# Editing a minibinder against a tail assembly chaperone

The target is a tail assembly chaperone from Gammaproteobacteria.

Target sequence: MFNLPDFDTVSASDAGATLTLVREDNGAIARDKDGNPITLTVLGSDSAQYRKAQQKNLNRRLAKRTVKVTAEELEAEALDILASATVAWSGFFDGIGDPIPCTPGNALDLYKSYPSIREQADRFVSDRANFLGSRLAA

Starting binder: SDDEEEREALRQRVEALFEEYAERDAELFEALLELAAESGGDEDEPVELPPDLEERYDRVQELARRVARLLQRLAARQ

Predicted complex (target, then binder):
Amino acid sequence: MFNLPDFDTVSASDAGATLTLVREDNGAIARDKDGNPITLTVLGSDSAQYRKAQQKNLNRRLAKRTVKVTAEELEAEALDILASATVAWSGFFDGIGDPIPCTPGNALDLYKSYPSIREQADRFVSDRANFLGSRLAA
Amino acid sequence: SDDEEEREALRQRVEALFEEYAERDAELFEALLELAAESGGDEDEPVELPPDLEERYDRVQELARRVARLLQRLAARQ
Repeated sequence: MFNLPDFDTVSASDAGATLTLVREDNGAIARDKDGNPITLTVLGSDSAQYRKAQQKNLNRRLAKRTVKVTAEELEAEALDILASATVAWSGFFDGIGDPIPCTPGNALDLYKSYPSIREQADRFVSDRANFLGSRLAA
Repeated sequence: SDDEEEREALRQRVEALFEEYAERDAELFEALLELAAESGGDEDEPVELPPDLEERYDRVQELARRVARLLQRLAARQ
């Protein structure tokens, strides 16, 4: 039986991984009101769910026969896929102190509102090493 | 100023990368439309891609992610 976890990016991507957000201004760990790290749990770009979101967008385009994609449409599709790959998070609260649930709509709003968070998440999901990190991390 | 030079360089890179994406995407999409037509036209069923088209699709999606990241970065610098 083969046990090659360093090369099993599909299983690692499907399991997901937790990204700890950093502050843009100083690189320090971003922390919530209680001092806990703010985190996103995301699926990798090799994951079945990520690929399913890509396929759904492709099928929509094929049904509409949309040959050209505008920059606005491209950005909207990229955000939708990233939001679909965001499956949990910690450290986001509303104005009365209740946790904001991790839903596709809320994730989409987060990434639209905070480019630094979107960029961190986008780089994280695209790098296969981040999902093999539990097996390779020191 | 260094900020303005960086923003203009980013704008130029976004424009060039988007044009590359659009050309590759349009070429790929014409091929996908032909494949879908040959497969009988079931709009609810996913189109299964041959390996060569799947590889091209992955390359185009990688370009799309890069363009989307650069577009958002450009908007943040306004």

Nothing here is measured in a lab: every structure and outcome is a computed prediction.

## Isoleucine in place of Val47

Given isoleucine in place of the binder's Val47, the model expects essentially unaltered binding. This loop valine rests against target Leu62, while the larger isoleucine only grazes Gln55, Asn59 and Leu62. The working design keeps valine.

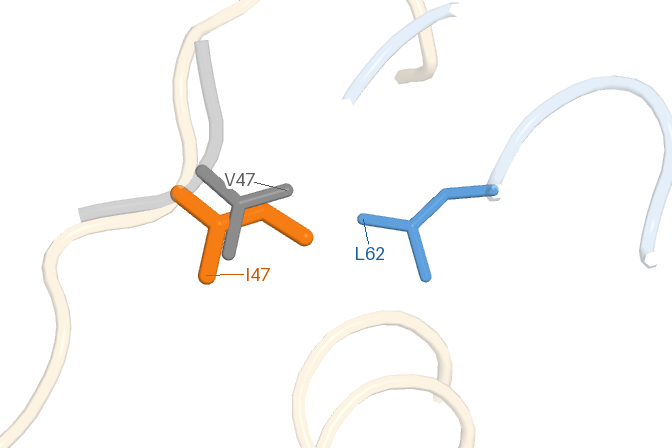
Isoleucine in place of Val47 near target Leu62, with the old side chain gray, the new one orange and target residues blue. The close-ups each come from a single predicted structure, whose polar contacts are dashed; the description keeps to bonds found in a majority of the models.

## Methionine in place of Phe29, tryptophan in place of Gly41

These two edits presumably make the variant a far better binder than the working design. In the first helix, Met29 keeps the phenylalanine's contacts with target Arg61, Leu62 and Val67, trading Arg65 and Thr66 for Leu58. In the loop, Gly41 has no lasting contact, whereas Trp41 lies against target Asn59, Leu62 and Ala63, and neighboring loop residues gain contacts too. Burying more surface around Leu62 plausibly helps, though the edits cannot be judged separately. Both are carried forward.

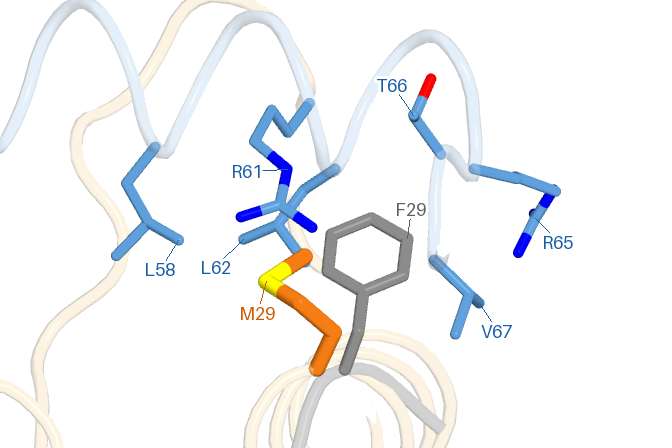
Methionine in place of Phe29, with target Leu58, Arg61, Leu62 and Val67.

## Phenylalanine in place of Met29, serine in place of Val47

Predicted binding drops sharply with this pair. In the working design, both binder residues touch target Leu58 and Leu62, but the variant has no reliably placed complex to inspect. A small polar serine may leave those leucines poorly covered, or the rigid ring may fit badly now that Trp41 is present. Neither edit is kept.

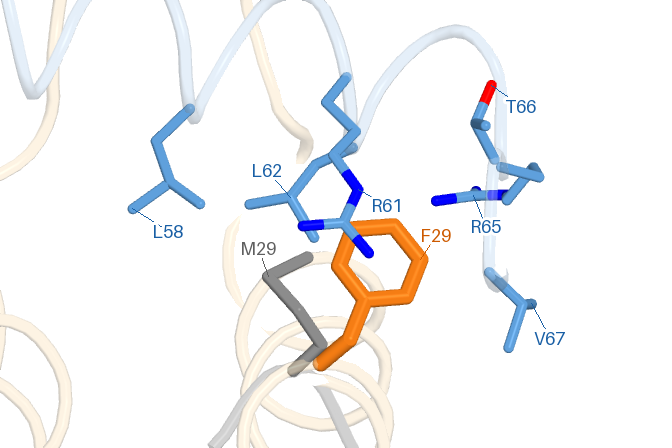
Phenylalanine in place of Met29, with target Leu58, Arg61, Leu62 and Val67.

## Asparagine in place of Gln72

The model suggests that asparagine in place of Gln72, in the binder's second helix, leaves affinity higher than before. Glutamine hydrogen-bonds to target Arg118 and the backbone of Tyr111. Asparagine bonds to the Pro115 backbone instead, still resting against Pro115 and Arg118. The shorter amide may let the helix settle closer, since binder Ala68, Leu71 and Ala76 all gain contacts. Asn72 joins the working design.

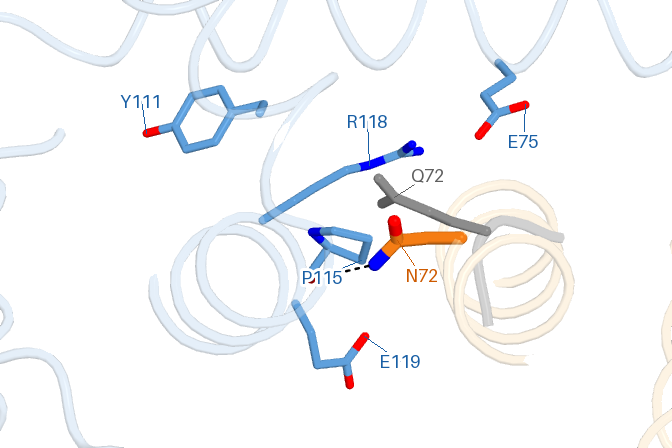
Asparagine in place of Gln72, with target Tyr111, Pro115 and Arg118.

## Glutamine in place of Val67

After glutamine replaces the binder's Val67, computed affinity is much lower. Both side chains touch target Leu74, but the binder's Ala64 loses that leucine and its Glu54 loses a salt bridge to target Arg51. A polar amide is probably costly to bury against this hydrophobic spot. Valine stays.

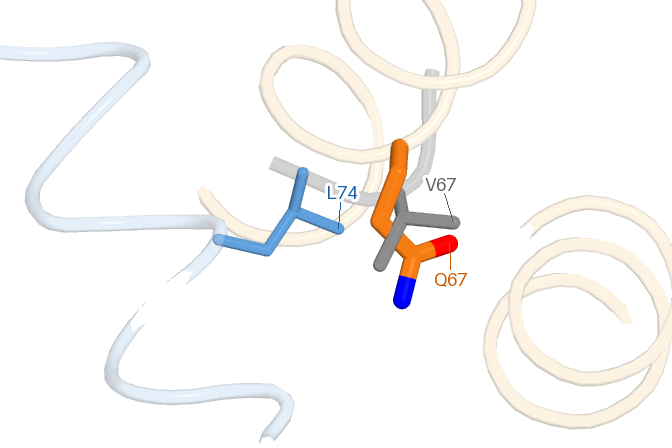
Glutamine in place of Val67, beside target Leu74.

## Histidine in place of Asp58

Given histidine in place of the binder's Asp58, the model expects about the same binding. This second-helix aspartate forms a salt bridge with target Arg51, while histidine hydrogen-bonds to the arginine and lies against it. The charge appears dispensable, and the working design is unchanged.

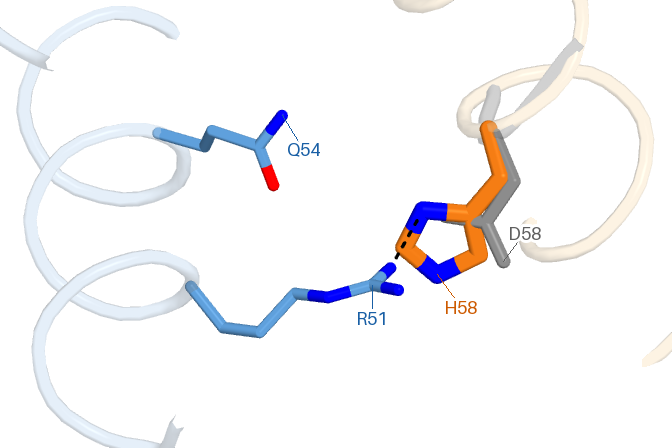
Histidine in place of Asp58, with target Arg51 and Gln54.

## Isoleucine in place of Val47, phenylalanine in place of Tyr57

For binding the target, this variant is presumably superior to the working design. Binder Ile47 keeps target Leu62 but lets go of Leu58. In the second helix, Phe57 gives up the tyrosine's hydrogen bond to the target's Gln54 backbone and packs against both Gln54 and Leu58. Isoleucine alone was neutral earlier, which hints at the ring, but the surrounding design has since changed. Both edits are adopted.

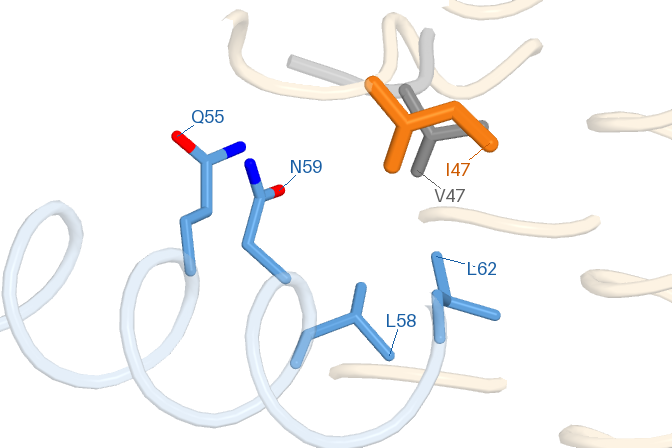
Isoleucine in place of Val47, with target Leu58, Asn59 and Leu62.

## Alanine in place of Leu32, methionine in place of Arg69

Modelled binding stays level with these edits. In the binder's first helix, Ala32 touches target Leu62 where leucine touched Leu58. In the second, Met69 keeps contact with target Asp122 and loses the salt bridge to Glu119, but also removes a positive charge near Arg123. Those effects may cancel. Neither edit is retained.

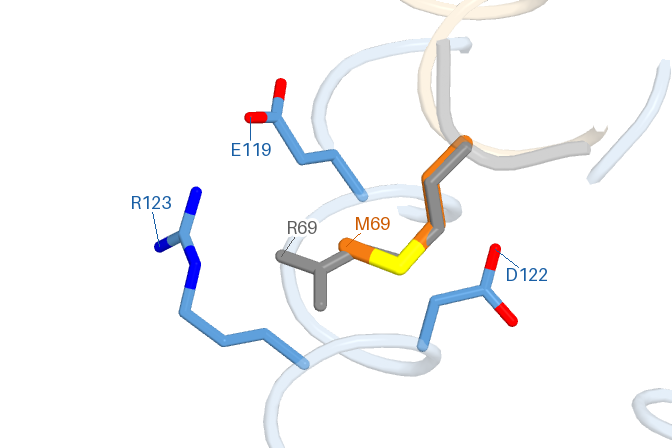
Methionine in place of Arg69, with target Glu119, Asp122 and Arg123.

## Asparagine in place of Asp58

The model suggests that asparagine in place of the binder's Asp58 leaves affinity where it was. A hydrogen bond to target Arg51 replaces the salt bridge. As with histidine, a neutral polar partner seems sufficient. The working design keeps aspartate.

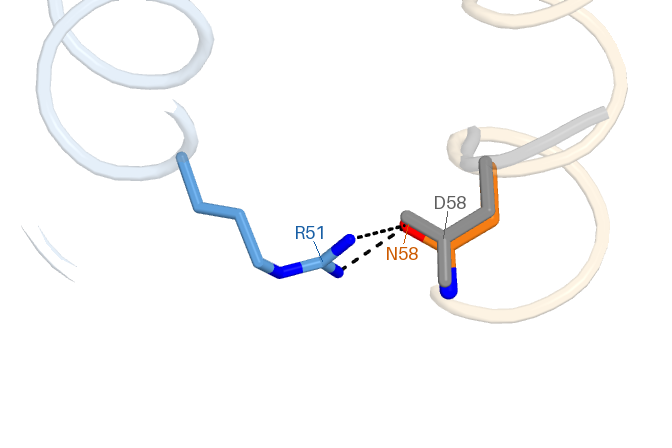
Asparagine in place of Asp58, beside target Arg51.

## Glutamine in place of Glu45, alanine in place of Arg65

After these two binder edits, predicted affinity is about the same. The backbone of Glu45, in the loop, hydrogen-bonds to target Asn59, which glutamine merely brushes. The binder's Arg65 only skims target Ser45, Tyr50, Gln54 and Ser126, so alanine probably has little to lose. Both edits are set aside.

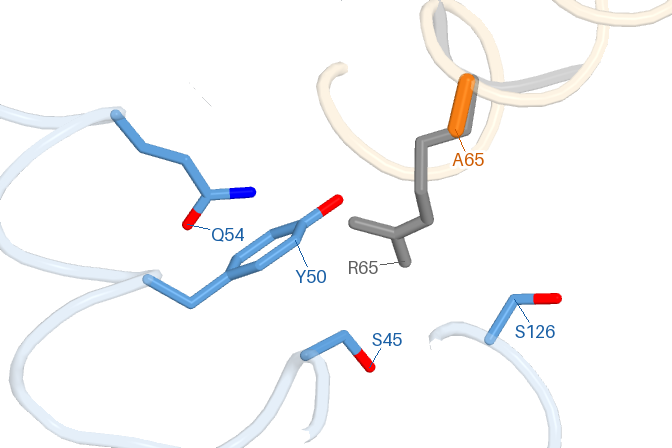
Alanine in place of binder Arg65, with target Ser45, Tyr50, Gln54 and Ser126.

## Serine in place of Gln61, tryptophan in place of Asn72

Given this pair, the model expects diminished binding. Binder Ser61 hardly reaches target Gln54, which glutamine rests against. Trp72 hydrogen-bonds to target Glu75 and spreads across Ala78, Leu79, Arg118 and Asp122, but the bond to Pro115 disappears, as does the one from binder Ala68 to Arg118. The bulky ring may displace the helix, although serine could share the blame. The working design stands.

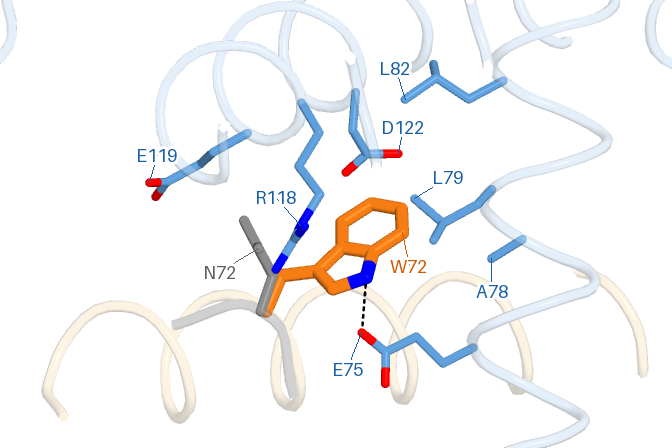
Tryptophan in place of Asn72, with target Glu75, Ala78, Leu79, Arg118 and Asp122.

## Serine in place of Ala68

Serine in place of Ala68 presumably leaves the binder on par with the working design. Alanine bonds to target Arg118 through its backbone, whereas serine hydrogen-bonds to both Glu75 and Arg118. Binder Ala64 and Leu71 lose hydrophobic contacts, perhaps offsetting that gain. Alanine remains.

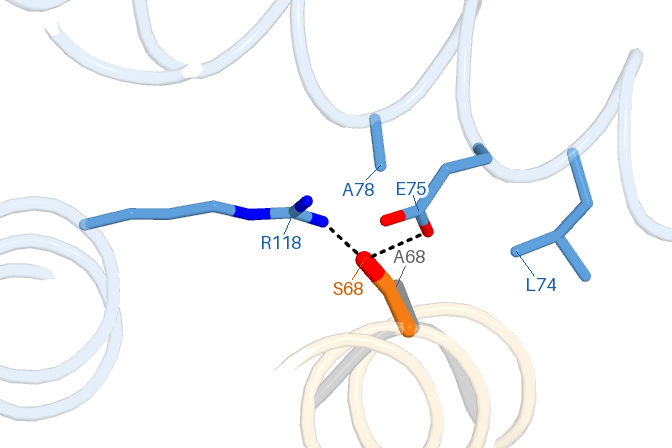
Serine in place of Ala68, with target Glu75 and Arg118.

## Aspartate, asparagine, histidine and serine in place of Ala37, Asp58, Arg65 and Ala68

Predicted binding rises with these four binder edits. Asp37, in the first helix, forms a salt bridge with the target's Arg65, where alanine had no steady partner. The binder's His65 settles against target Asp122 and Ser126, replacing the arginine's glancing contacts. Asn58 and Ser68 repeat their earlier hydrogen bonds. Each of those two was neutral alone, so the gain likely involves Asp37, His65 or the combination. All four enter the working design.

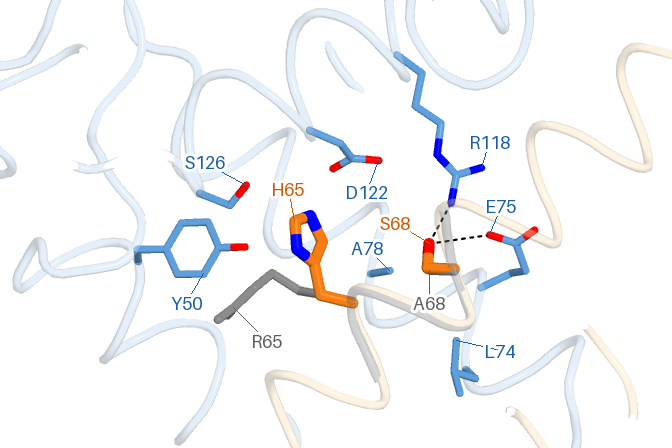
Serine in place of Ala68 and histidine in place of binder Arg65, with target Glu75, Arg118, Asp122 and Ser126.

## Glycine in place of Ala26 and Glu45, alanine in place of Ile47, lysine in place of His65

The model suggests that these edits leave affinity far lower than before. Binder positions 26 and 45 have only faint contacts either way, but Ala47 no longer reaches target Leu62, and binder Trp41 loses Asn59 and Ala63. Lys65 leaves target Asp122 and Ser126 for Ser45 and Tyr50. A loosened loop is a plausible cause, and glycine can also destabilize a helix, but no edit is isolated. None is kept.

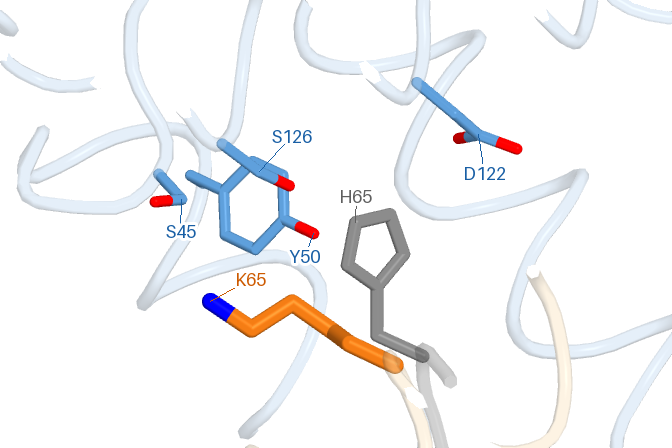
Lysine in place of His65, with target Ser45, Tyr50, Asp122 and Ser126.

## Alanine in place of Glu19, methionine in place of Arg69

After these edits, computed affinity is much the same. Position 19, in the binder's first helix, has no steady target contact as either residue. Met69 again keeps target Asp122 while shedding both the attraction to Glu119 and the likely repulsion from Arg123. The working design is unchanged.

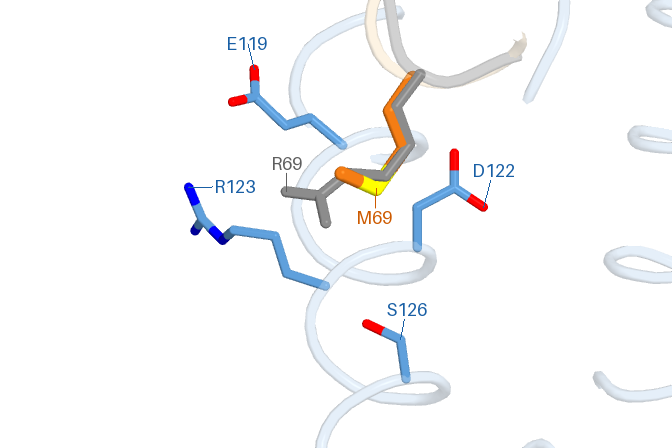
Methionine in place of Arg69, with target Glu119, Asp122, Arg123 and Ser126.

## Methionine in place of Arg69 and Ala76

Given these two methionines, the model expects roughly unaltered binding. Met69 behaves as before, and binder Arg73 takes over both the Glu119 salt bridge and the proximity to target Arg123. Near the binder's end, Met76 lies across target Pro115, Ser116 and Glu119, where alanine just brushes Pro115. The contacts do not explain why this wider coverage brings no gain. Neither edit is carried forward.

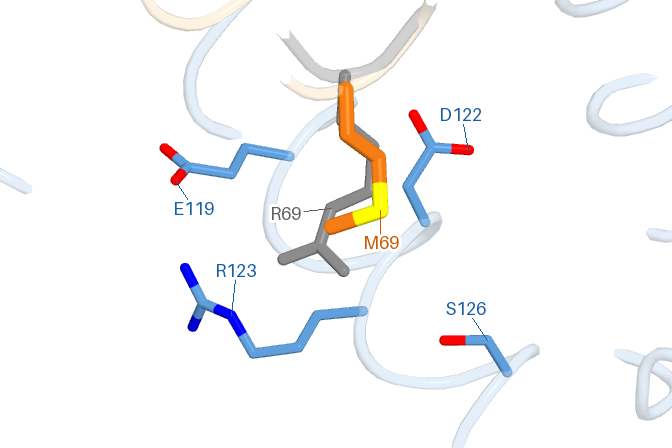
Methionine in place of Arg69, near target Glu119, Asp122 and Arg123.

## The best design

The best design carries Met29, Asp37, Trp41, Ile47, Phe57, Asn58, His65, Ser68 and Asn72. It is predicted to bind far better than the starting binder, with a confidently modelled interface.

Final sequence: SDDEEEREALRQRVEALFEEYAERDAELMEALLELADESGWDEDEPIELPPDLEERFNRVQELAHRVSRLLNRLAARQ

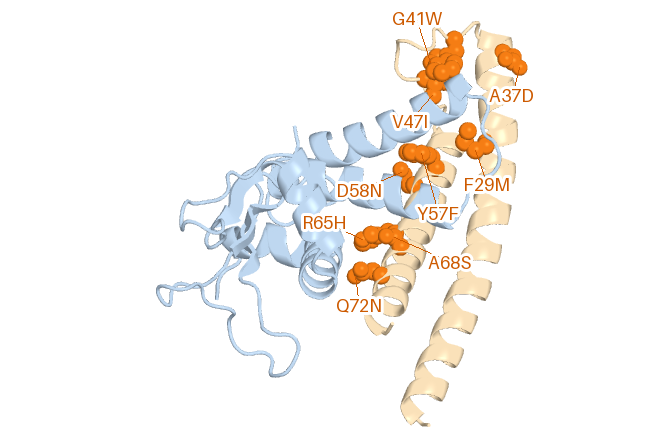
The final complex, with the target pale blue, the binder pale orange and side chains that differ from the start as orange spheres.

## What this target wants

The predictions favor hydrophobic cover for two patches. Target Leu58 and Leu62 are met by binder Met29, Leu32, Leu33, Trp41, Ile47 and Phe57. Target Leu74 is met by binder Phe18, Tyr21 and Val67, of which only the last was varied.

Around these patches, the predictions favor compact polar residues, most clearly Asn72 at the target's Pro115 backbone. Binder Asp25 and Asp37 pair with target Arg61 and Arg65, and His65 rests on Asp122 and Ser126, though their individual worth is untested. Binder position 58 accepts several hydrogen-bonding partners for Arg51, position 68 takes alanine or serine, and position 69 tolerates methionine.

The clearest thing to avoid is a polar residue such as glutamine at binder position 67. Small residues at 47 and a bulky ring at 72 also accompany weaker predicted binding, though always alongside other edits. Extra contacts alone do not ensure a predicted gain.